# Mutating a minibinder against a DUF2249 protein

The target is a DUF2249 domain-containing protein from Haloglomus.

Target sequence, possibly a single domain: MSRARRLPEFEHAPTDRPRERLDHVEAGPPTPLKETLERLVELPDETVLVQFNDRAPQHLYPKLDDRGYEFETVTADDVAVTAIWK

Starting binder sequence: LKLKEIFKAKNGGGESVLEILYDAEDYLEKKLLELPKISERDFEEIRRKFREMNRIKRRIRRKIKRGEEDYEEDYRRAYRLAESIKRIIENN

This is the structural model for those sequences.
């Protein structure tokens, strides 16, 4: 039985906003990219999306830039955690 | 960069094998994202194959952590899955 993953300490991501988690560590392409972008469309602007992946989500970054999002990835223990906000 | 070149580019222990599999996934995902459209059936088949590649990566990682070296068949299976995904993409 898996336990909820711990959030790392981010250097830049806001700490005073609501957070929503999206765990893609066991998902394969293209689910992490597709679902992350879809969820961001639905989330309130104040909410920080925290996405867990099995590596840094290289194909996501240009799409976030194009859409005006800020983001920060911290990698530890074979899990990449990306905070995404506006 | 062609899929065969990715699978040939690195030779070395289990961590090198995992890097090759990640590179193959990146290549295939890029190609999938470049398609203007794809049938729901083919998309779901690609998803299933990527999930199986993910299972193989986890199996290889476990073997590496245990000091086992018997992941050649795992690697060959992952290669066949990658080629199958590539063919589905090319047929769209």
């Amino acid at each position: 039985m898996s336990r909820a993953r711990r959030l790392p300490e981010f250097e830049h991501a806001p700490t005073d906003r609501p957070r929503e988690r999206l765990d893609h560590v066991e998902a394969g392409p293209p689910t992490p990219l597709k679902e992350t972008l879809e969820r961001l469309v639905e989330l309130p602007d104040e909410t920080v999306l925290v996405q867990f992946n099995d590596r840094a989500p290289q194909h996501l970054y240009p799409k976030l830039d194009d859409r005006g999002y800020e983001f920060e990835t911290v990698t530890a223990d074979d899990v990449a955690v990306t905070a995404i906000w506006k | 960069l062609k899929l065969k070149e990715i699978f040939k580019a690195k030779n070395g222990g289990g961590e090198s094998v995992l890097e090759i599999l990640y590179d193959a996934e990146d290549y295939l995902e890029k190609k999938l994202l470049e398609l203007p459209k794809i049938s729901e059936r083919d998309f779901e088949e690609i998803r299933r194959k990527f999930r199986e590649m993910n299972r193989i990566k986890r199996r290889i990682r476990r073997k590496i952590k245990r000091g086992e070296e018997d992941y050649e068949e795992d690697y060959r299976r992952a290669y066949r899955l990658a080629e199958s995904i590539k063919r589905i993409i090319e047929n769209n």

All structures here are computer models, and every effect on binding is predicted from them rather than measured.

## Trial 1

Is a binder with E to Q at position 29 and L to Y at position 33 worth synthesizing for tighter binding? The starting design, our reference until something beats it, has no reliable pose, so the contacts of these helix 2 residues are unknown.

No, it is predicted to bind worse. Removing a charge and adding an aromatic ring leaves the pose uncertain.

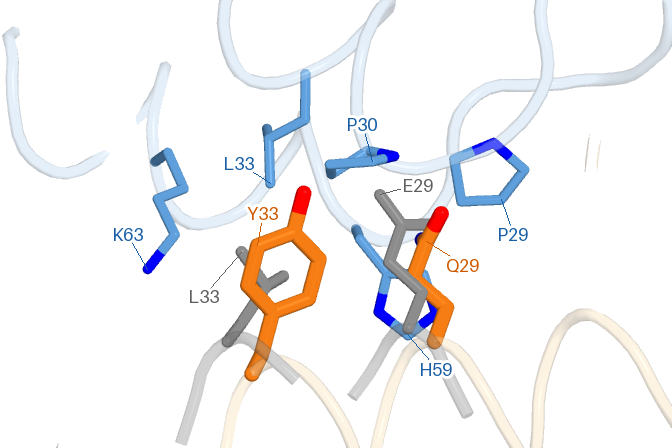
E to Q at 29 and L to Y at 33 with target P29, P30, L33 and H59; old side chains are gray, new ones orange and target residues blue. These views use one predicted model apiece and draw its polar contacts as dashes; a bond that most other predictions lack is treated as absent in the text.

## Trial 2

What's the verdict on E to Q at position 29 with K to L at position 30, neighbours without known contacts?

Unfavourable, with weaker predicted binding. Neutralizing both side chains yields no dependable pose to explain why.

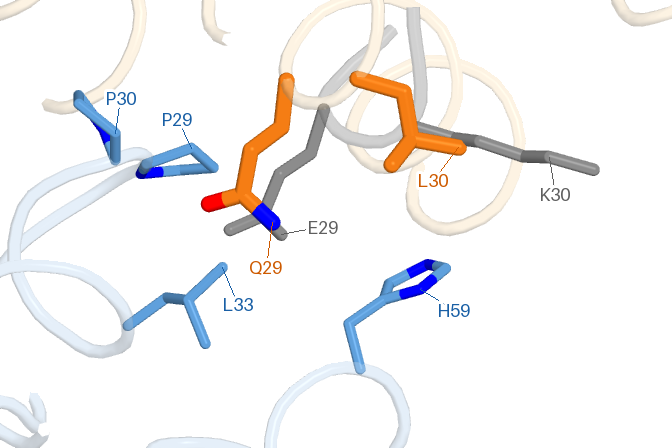
E to Q at 29 and K to L at 30, with target P29, P30, L33 and H59.

## Trial 3

Would E to I at position 29, on its own, compromise the binder's hold?

Yes, the modelled hold weakens. With a branched hydrophobic residue replacing the acid, the binder's placement remains unresolved.

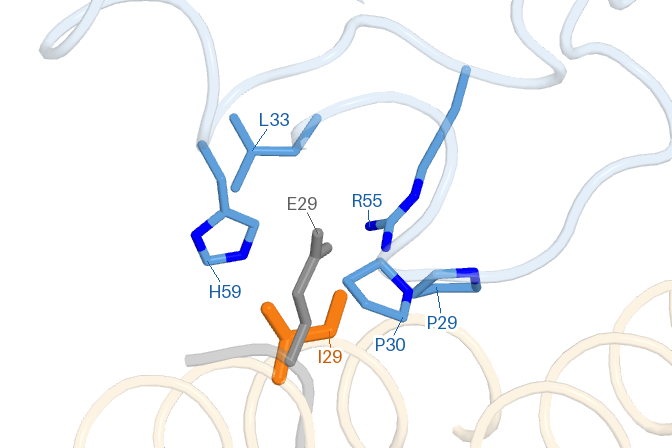
E to I at 29, with target P29, P30, R55 and H59.

## Trial 4

Do E to I at position 25, in helix 2, and F to W at position 50, in helix 3, leave the target more firmly bound?

No, less firmly, by prediction. Neither design docks convincingly, and the two mutations' effects can't be separated.

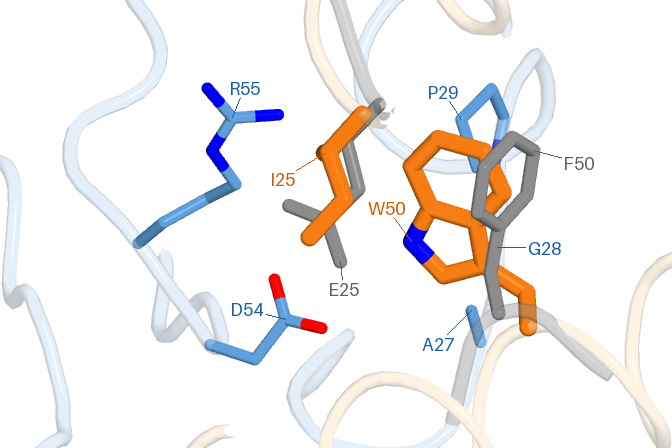
E to I at 25 and F to W at 50, with target G28, P29, D54 and R55 and the old binder overlaid on the new pose.

## Trial 5

Is it worth making E to R at position 29 with F to Y at position 43, a charge reversal plus an added hydroxyl?

No, this variant is expected to bind worse. There are no trustworthy contacts before or after.

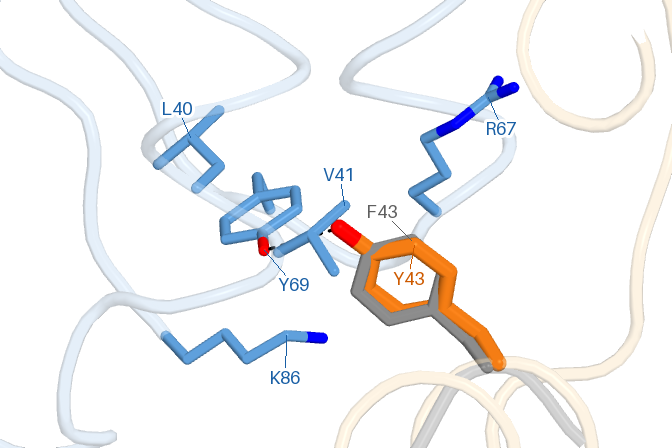
F to Y at 43, with target L40, V41, R67 and Y69 and the old binder overlaid on the new pose.

## Trial 6

How do E to A at position 29 and K to W at position 57 fare together?

Unfavourably: computed binding weakens. Trimming a helix 2 side chain and adding bulk to helix 3 still doesn't settle the pose.

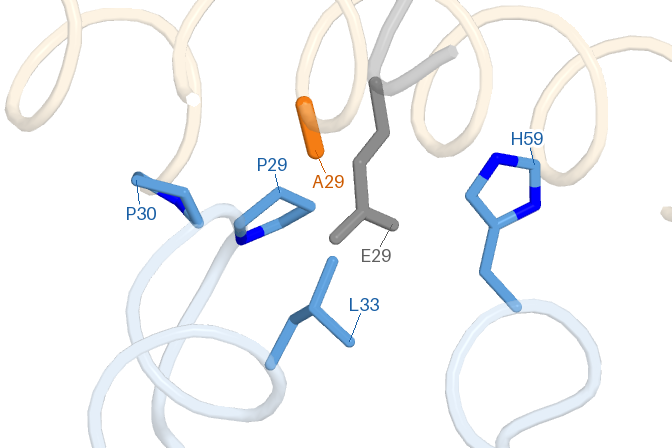
E to A at 29, with target P29, P30, L33 and H59.

## Trial 7

Would L to N at position 32, in helix 2, loosen the binder's grip?

Yes, according to the prediction. Asparagine is more polar and less suited to helices than leucine, which may matter, but the pose is too uncertain to say.

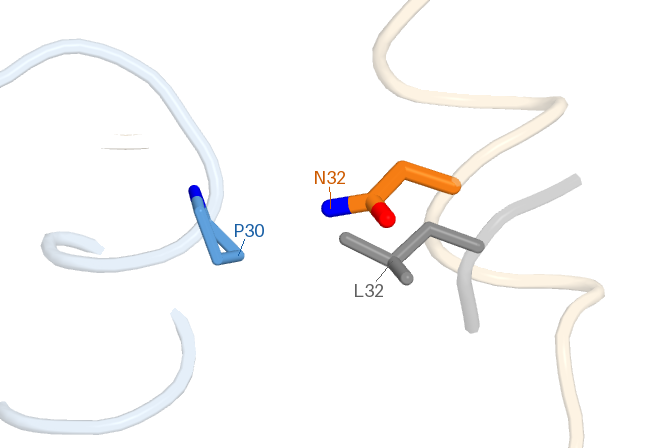
L to N at 32, with target P30.

## Trial 8

Is the target held more firmly with R to Q at position 51 and N to V at position 54? Neither helix 3 residue has established contacts in the reference.

Yes, far more firmly in the model, and this becomes the reference. Binder V54 rests against target E26, while Q51 finds no consistent partner. Valine may offer a nonpolar surface to the carbon portion of that glutamate, though neither mutation can be credited alone.

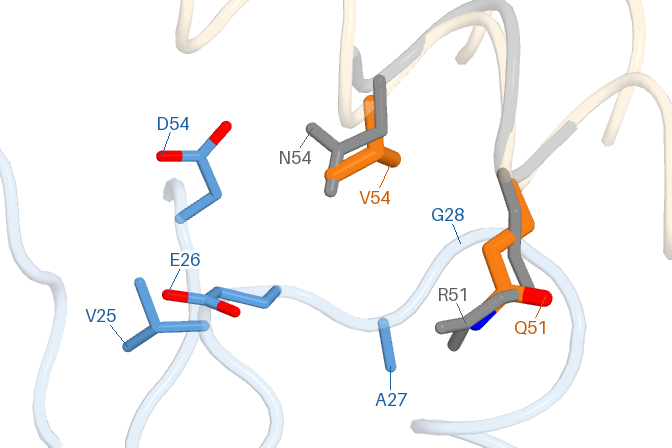
R to Q at 51 and N to V at 54, with target E26, A27, G28 and D54.

## Trial 9

Is E to M at position 29 worth synthesizing? In the new reference, binder E29 lies against target P29 and H59.

No, predicted binding is far worse. Methionine touches target P29, P30 and L33 but leaves H59, and binder F50 loses contact with target G28. Reaching hydrophobic neighbours apparently doesn't make up for what glutamate provides.

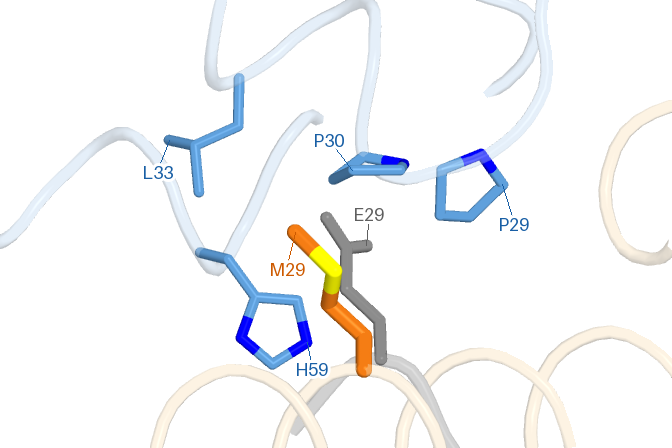
E to M at 29, with target P29, P30, L33 and H59.

## Trial 10

What's the verdict on K to G at position 30 with I to L at position 88? Binder K30 only grazes target H59, and I88, in helix 4, has no persistent target contact.

Favourable: predicted binding improves, and both mutations join the reference. The G30 backbone hydrogen bonds to target H59, while L88 stays out of the interface. Binder Q51 gains a hydrogen bond to the backbone of target G28, which binder F50 stops touching. Removing the lysine may let the histidine approach the helix, although this trial doesn't isolate that effect.

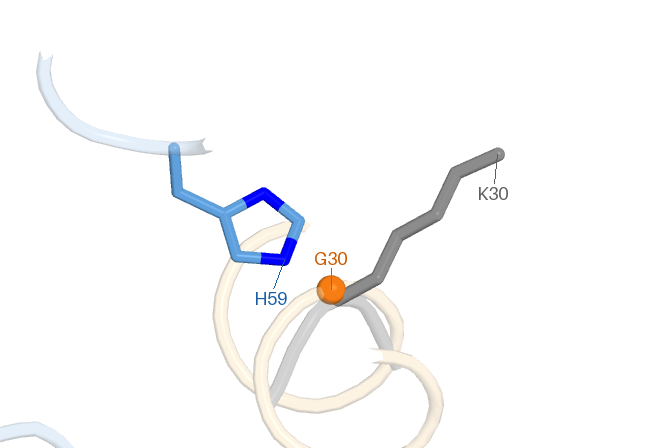
K to G at 30, with target H59.

## Trial 11

Would L to I at position 32 compromise the hold? Binder L32 sits against target P30.

Yes, the predicted hold is far weaker. Isoleucine keeps no stable contact with the target. It has the same atoms as leucine but branches nearer the backbone, so its shape probably fits the proline poorly.

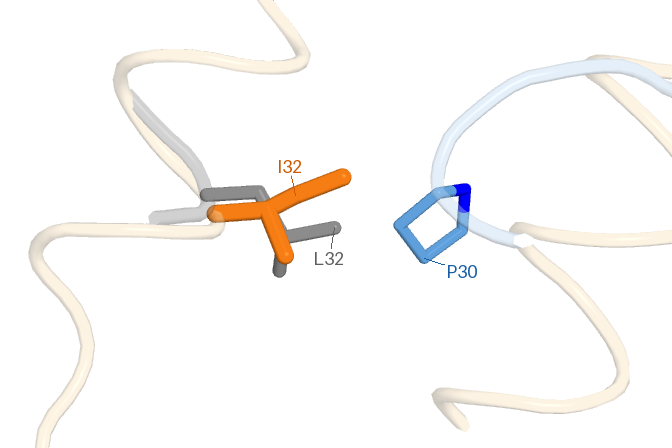
L to I at 32, with target P30.

## Trial 12

Does R to W at position 61 leave the target more firmly bound? Binder R61, in helix 3, lies against target D78 and forms a salt bridge with it.

Yes, modelled binding is firmer, and W61 enters the reference. Tryptophan gives up the salt bridge but contacts both target D77 and D78, so its broad ring plausibly covers this loop better.

Elsewhere, binder E25 gains packing against target R55, as does binder V54 against target D54. The improvement comes despite binder Q51 losing its bond to target G28 and binder R58 nearing the like-charged target R5.

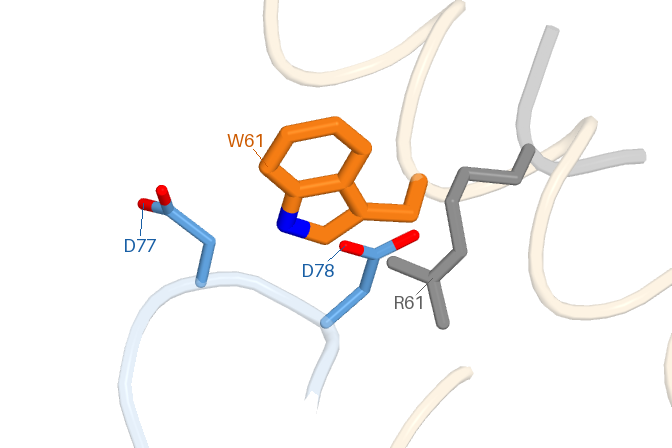
R to W at 61, with target D77 and D78.

## Trial 13

Does K to R at position 4 with R to M at position 47 merit synthesis? Binder K4, in helix 1, has no regular target partner, while R47, in helix 3, leans on target P30.

No, it is predicted to bind worse. R4 also lacks a partner, and M47 merely brushes target P29, P30 and T31. Binder Q51 regains its bond to target G28, but binder E25 loses its packing against target P29 and R55 and its salt bridge to R55. The cost may therefore arise partly on the neighbouring helix.

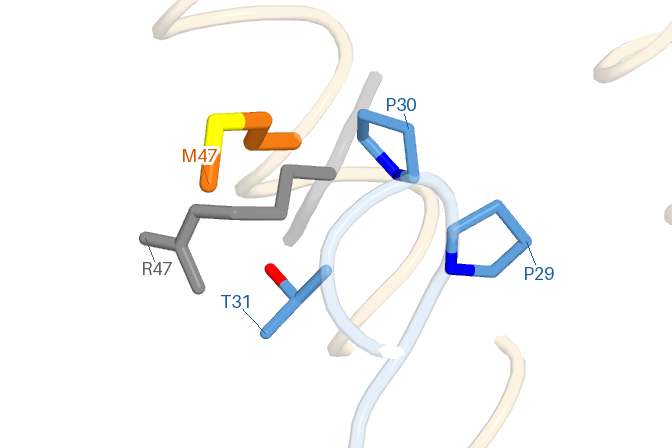
R to M at 47, with target P29, P30 and T31.

## Trial 14

How should we judge Y to F at position 22 with R to M at position 58? Binder Y22 touches target R55. Binder R58 sits near target R5, contacts V25 and forms salt bridges with E26 and D78.

The pair is unfavourable, with weaker computed binding. F22 packs against target D54 and R55, and M58 against target E26. Binder E25 and V54 lose some packing, though Q51 again bonds to target G28. Losing the salt bridges likely outweighs any relief from repulsion by target R5.

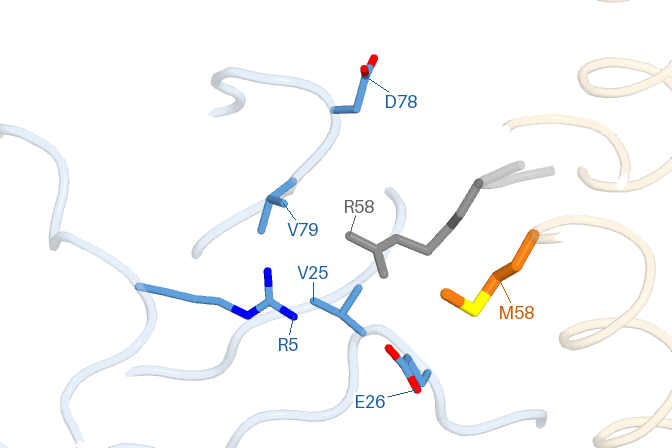
R to M at 58, with target R5, V25, E26 and D78.

## Trial 15

Would Y to F at position 22 with W to R at position 61 weaken the hold? Binder Y22 meets target R55, and W61 covers target D77 and D78.

Unlikely; the predicted hold is about the same, so the reference stays. F22 contacts target D54 and R55, with a backbone hydrogen bond to R55, and binder R61 and K65 both form salt bridges with target D78. Binder E25, V54 and Q51 change contacts as in trial 14. Since tryptophan beats arginine in trial 12, F22 or the added polar contacts may be offsetting its removal.

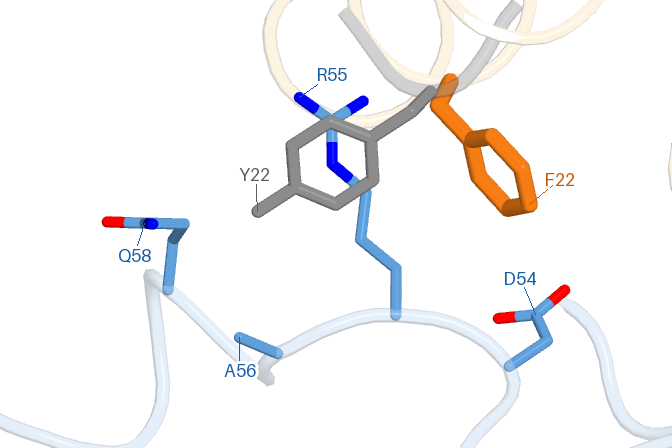
Y to F at 22, with target D54, R55, A56 and Q58.

## Trial 16

Do L to I at position 21 and R to M at position 47 secure the target more firmly? Binder L21 has no lasting target contact, while R47 touches target P30.

No, far less firmly in the model. I21 stays off the target, and M47 only skims target P29, P30 and T31. Binder Q51 recovers its bond to target G28, but binder E25 loses its packing and D26 its salt bridge to target R55. A looser grip on that arginine may contribute.

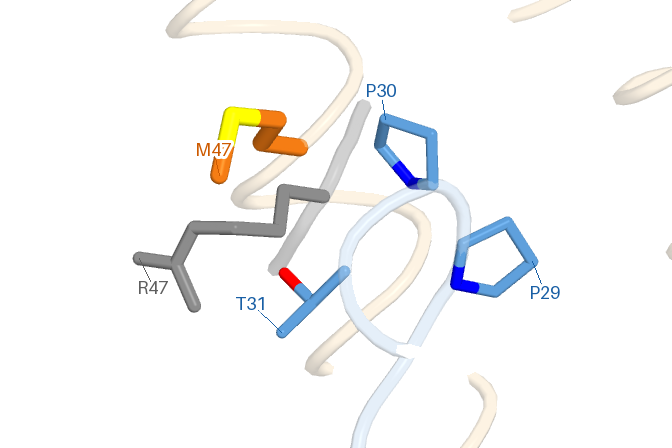
R to M at 47, with target P29, P30 and T31.

## Trial 17

Is R to M at position 47 worth making alone, replacing the arginine that meets target P30?

No, binding is expected to be worse. Methionine still contacts P30 and binder Q51 bonds to target G28, but binder E25 loses the same packing and salt bridge as in trial 13. Arginine may support those contacts indirectly. The steeper drop in trial 16 suggests that I21 adds a penalty, at least alongside M47.

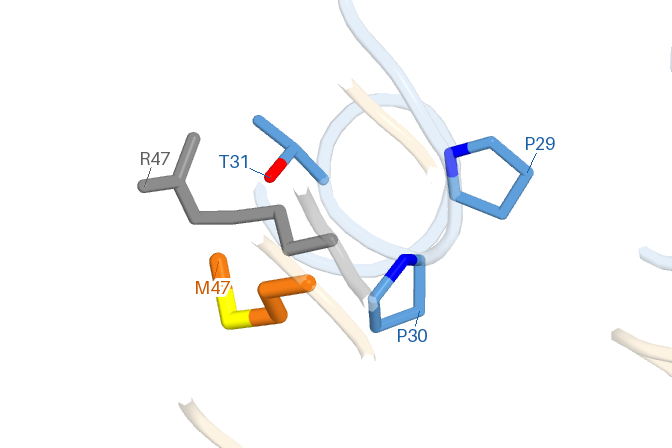
R to M at 47, with target P29, P30 and T31.

## What this target wants

The best design comes from trial 12 and carries G30, Q51, V54, W61 and L88. It has a confidently modelled interface and is predicted to bind far better than the start.

Final sequence: LKLKEIFKAKNGGGESVLEILYDAEDYLEGKLLELPKISERDFEEIRRKFQEMVRIKRRIWRKIKRGEEDYEEDYRRAYRLAESIKRLIENN

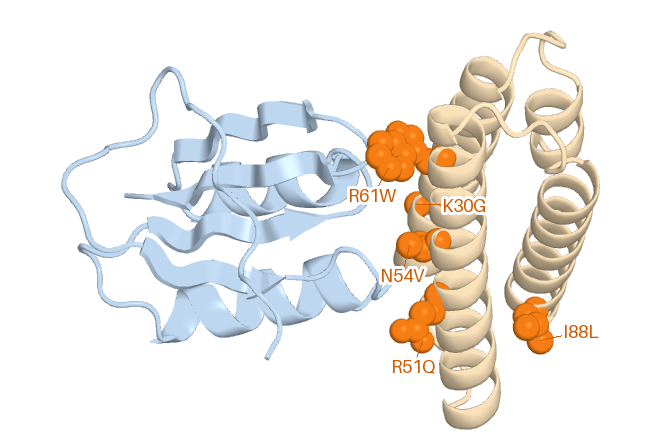
The final complex, with the target pale blue, the binder pale orange and mutated side chains as orange spheres.

On binder helix 2, the predictions favor acidic E25, D26 and E29, which all form salt bridges with target R55, and an aromatic ring at position 22 against that same arginine. Binder D26 and the G30 backbone hydrogen bond to target H59. Hydrophobic binder residues cover the nearby nonpolar patch: L32 and F43 meet target P30, F50 meets target P29, and L33 meets the target's own L33.

On helix 3, they favor arginine at 47, positive K57 and R58 facing target acids, and a broad tryptophan at 61. Polar Q51 and compact V54, which arrive together with the largest predicted gain, both engage target E26.

The predictions argue against isoleucine at 32, methionine at 29 or 47, and probably methionine at 58. Even a conservative mutation can cost a contact, and a more hydrophobic side chain seems to help only where it fits without disturbing the surrounding salt bridges.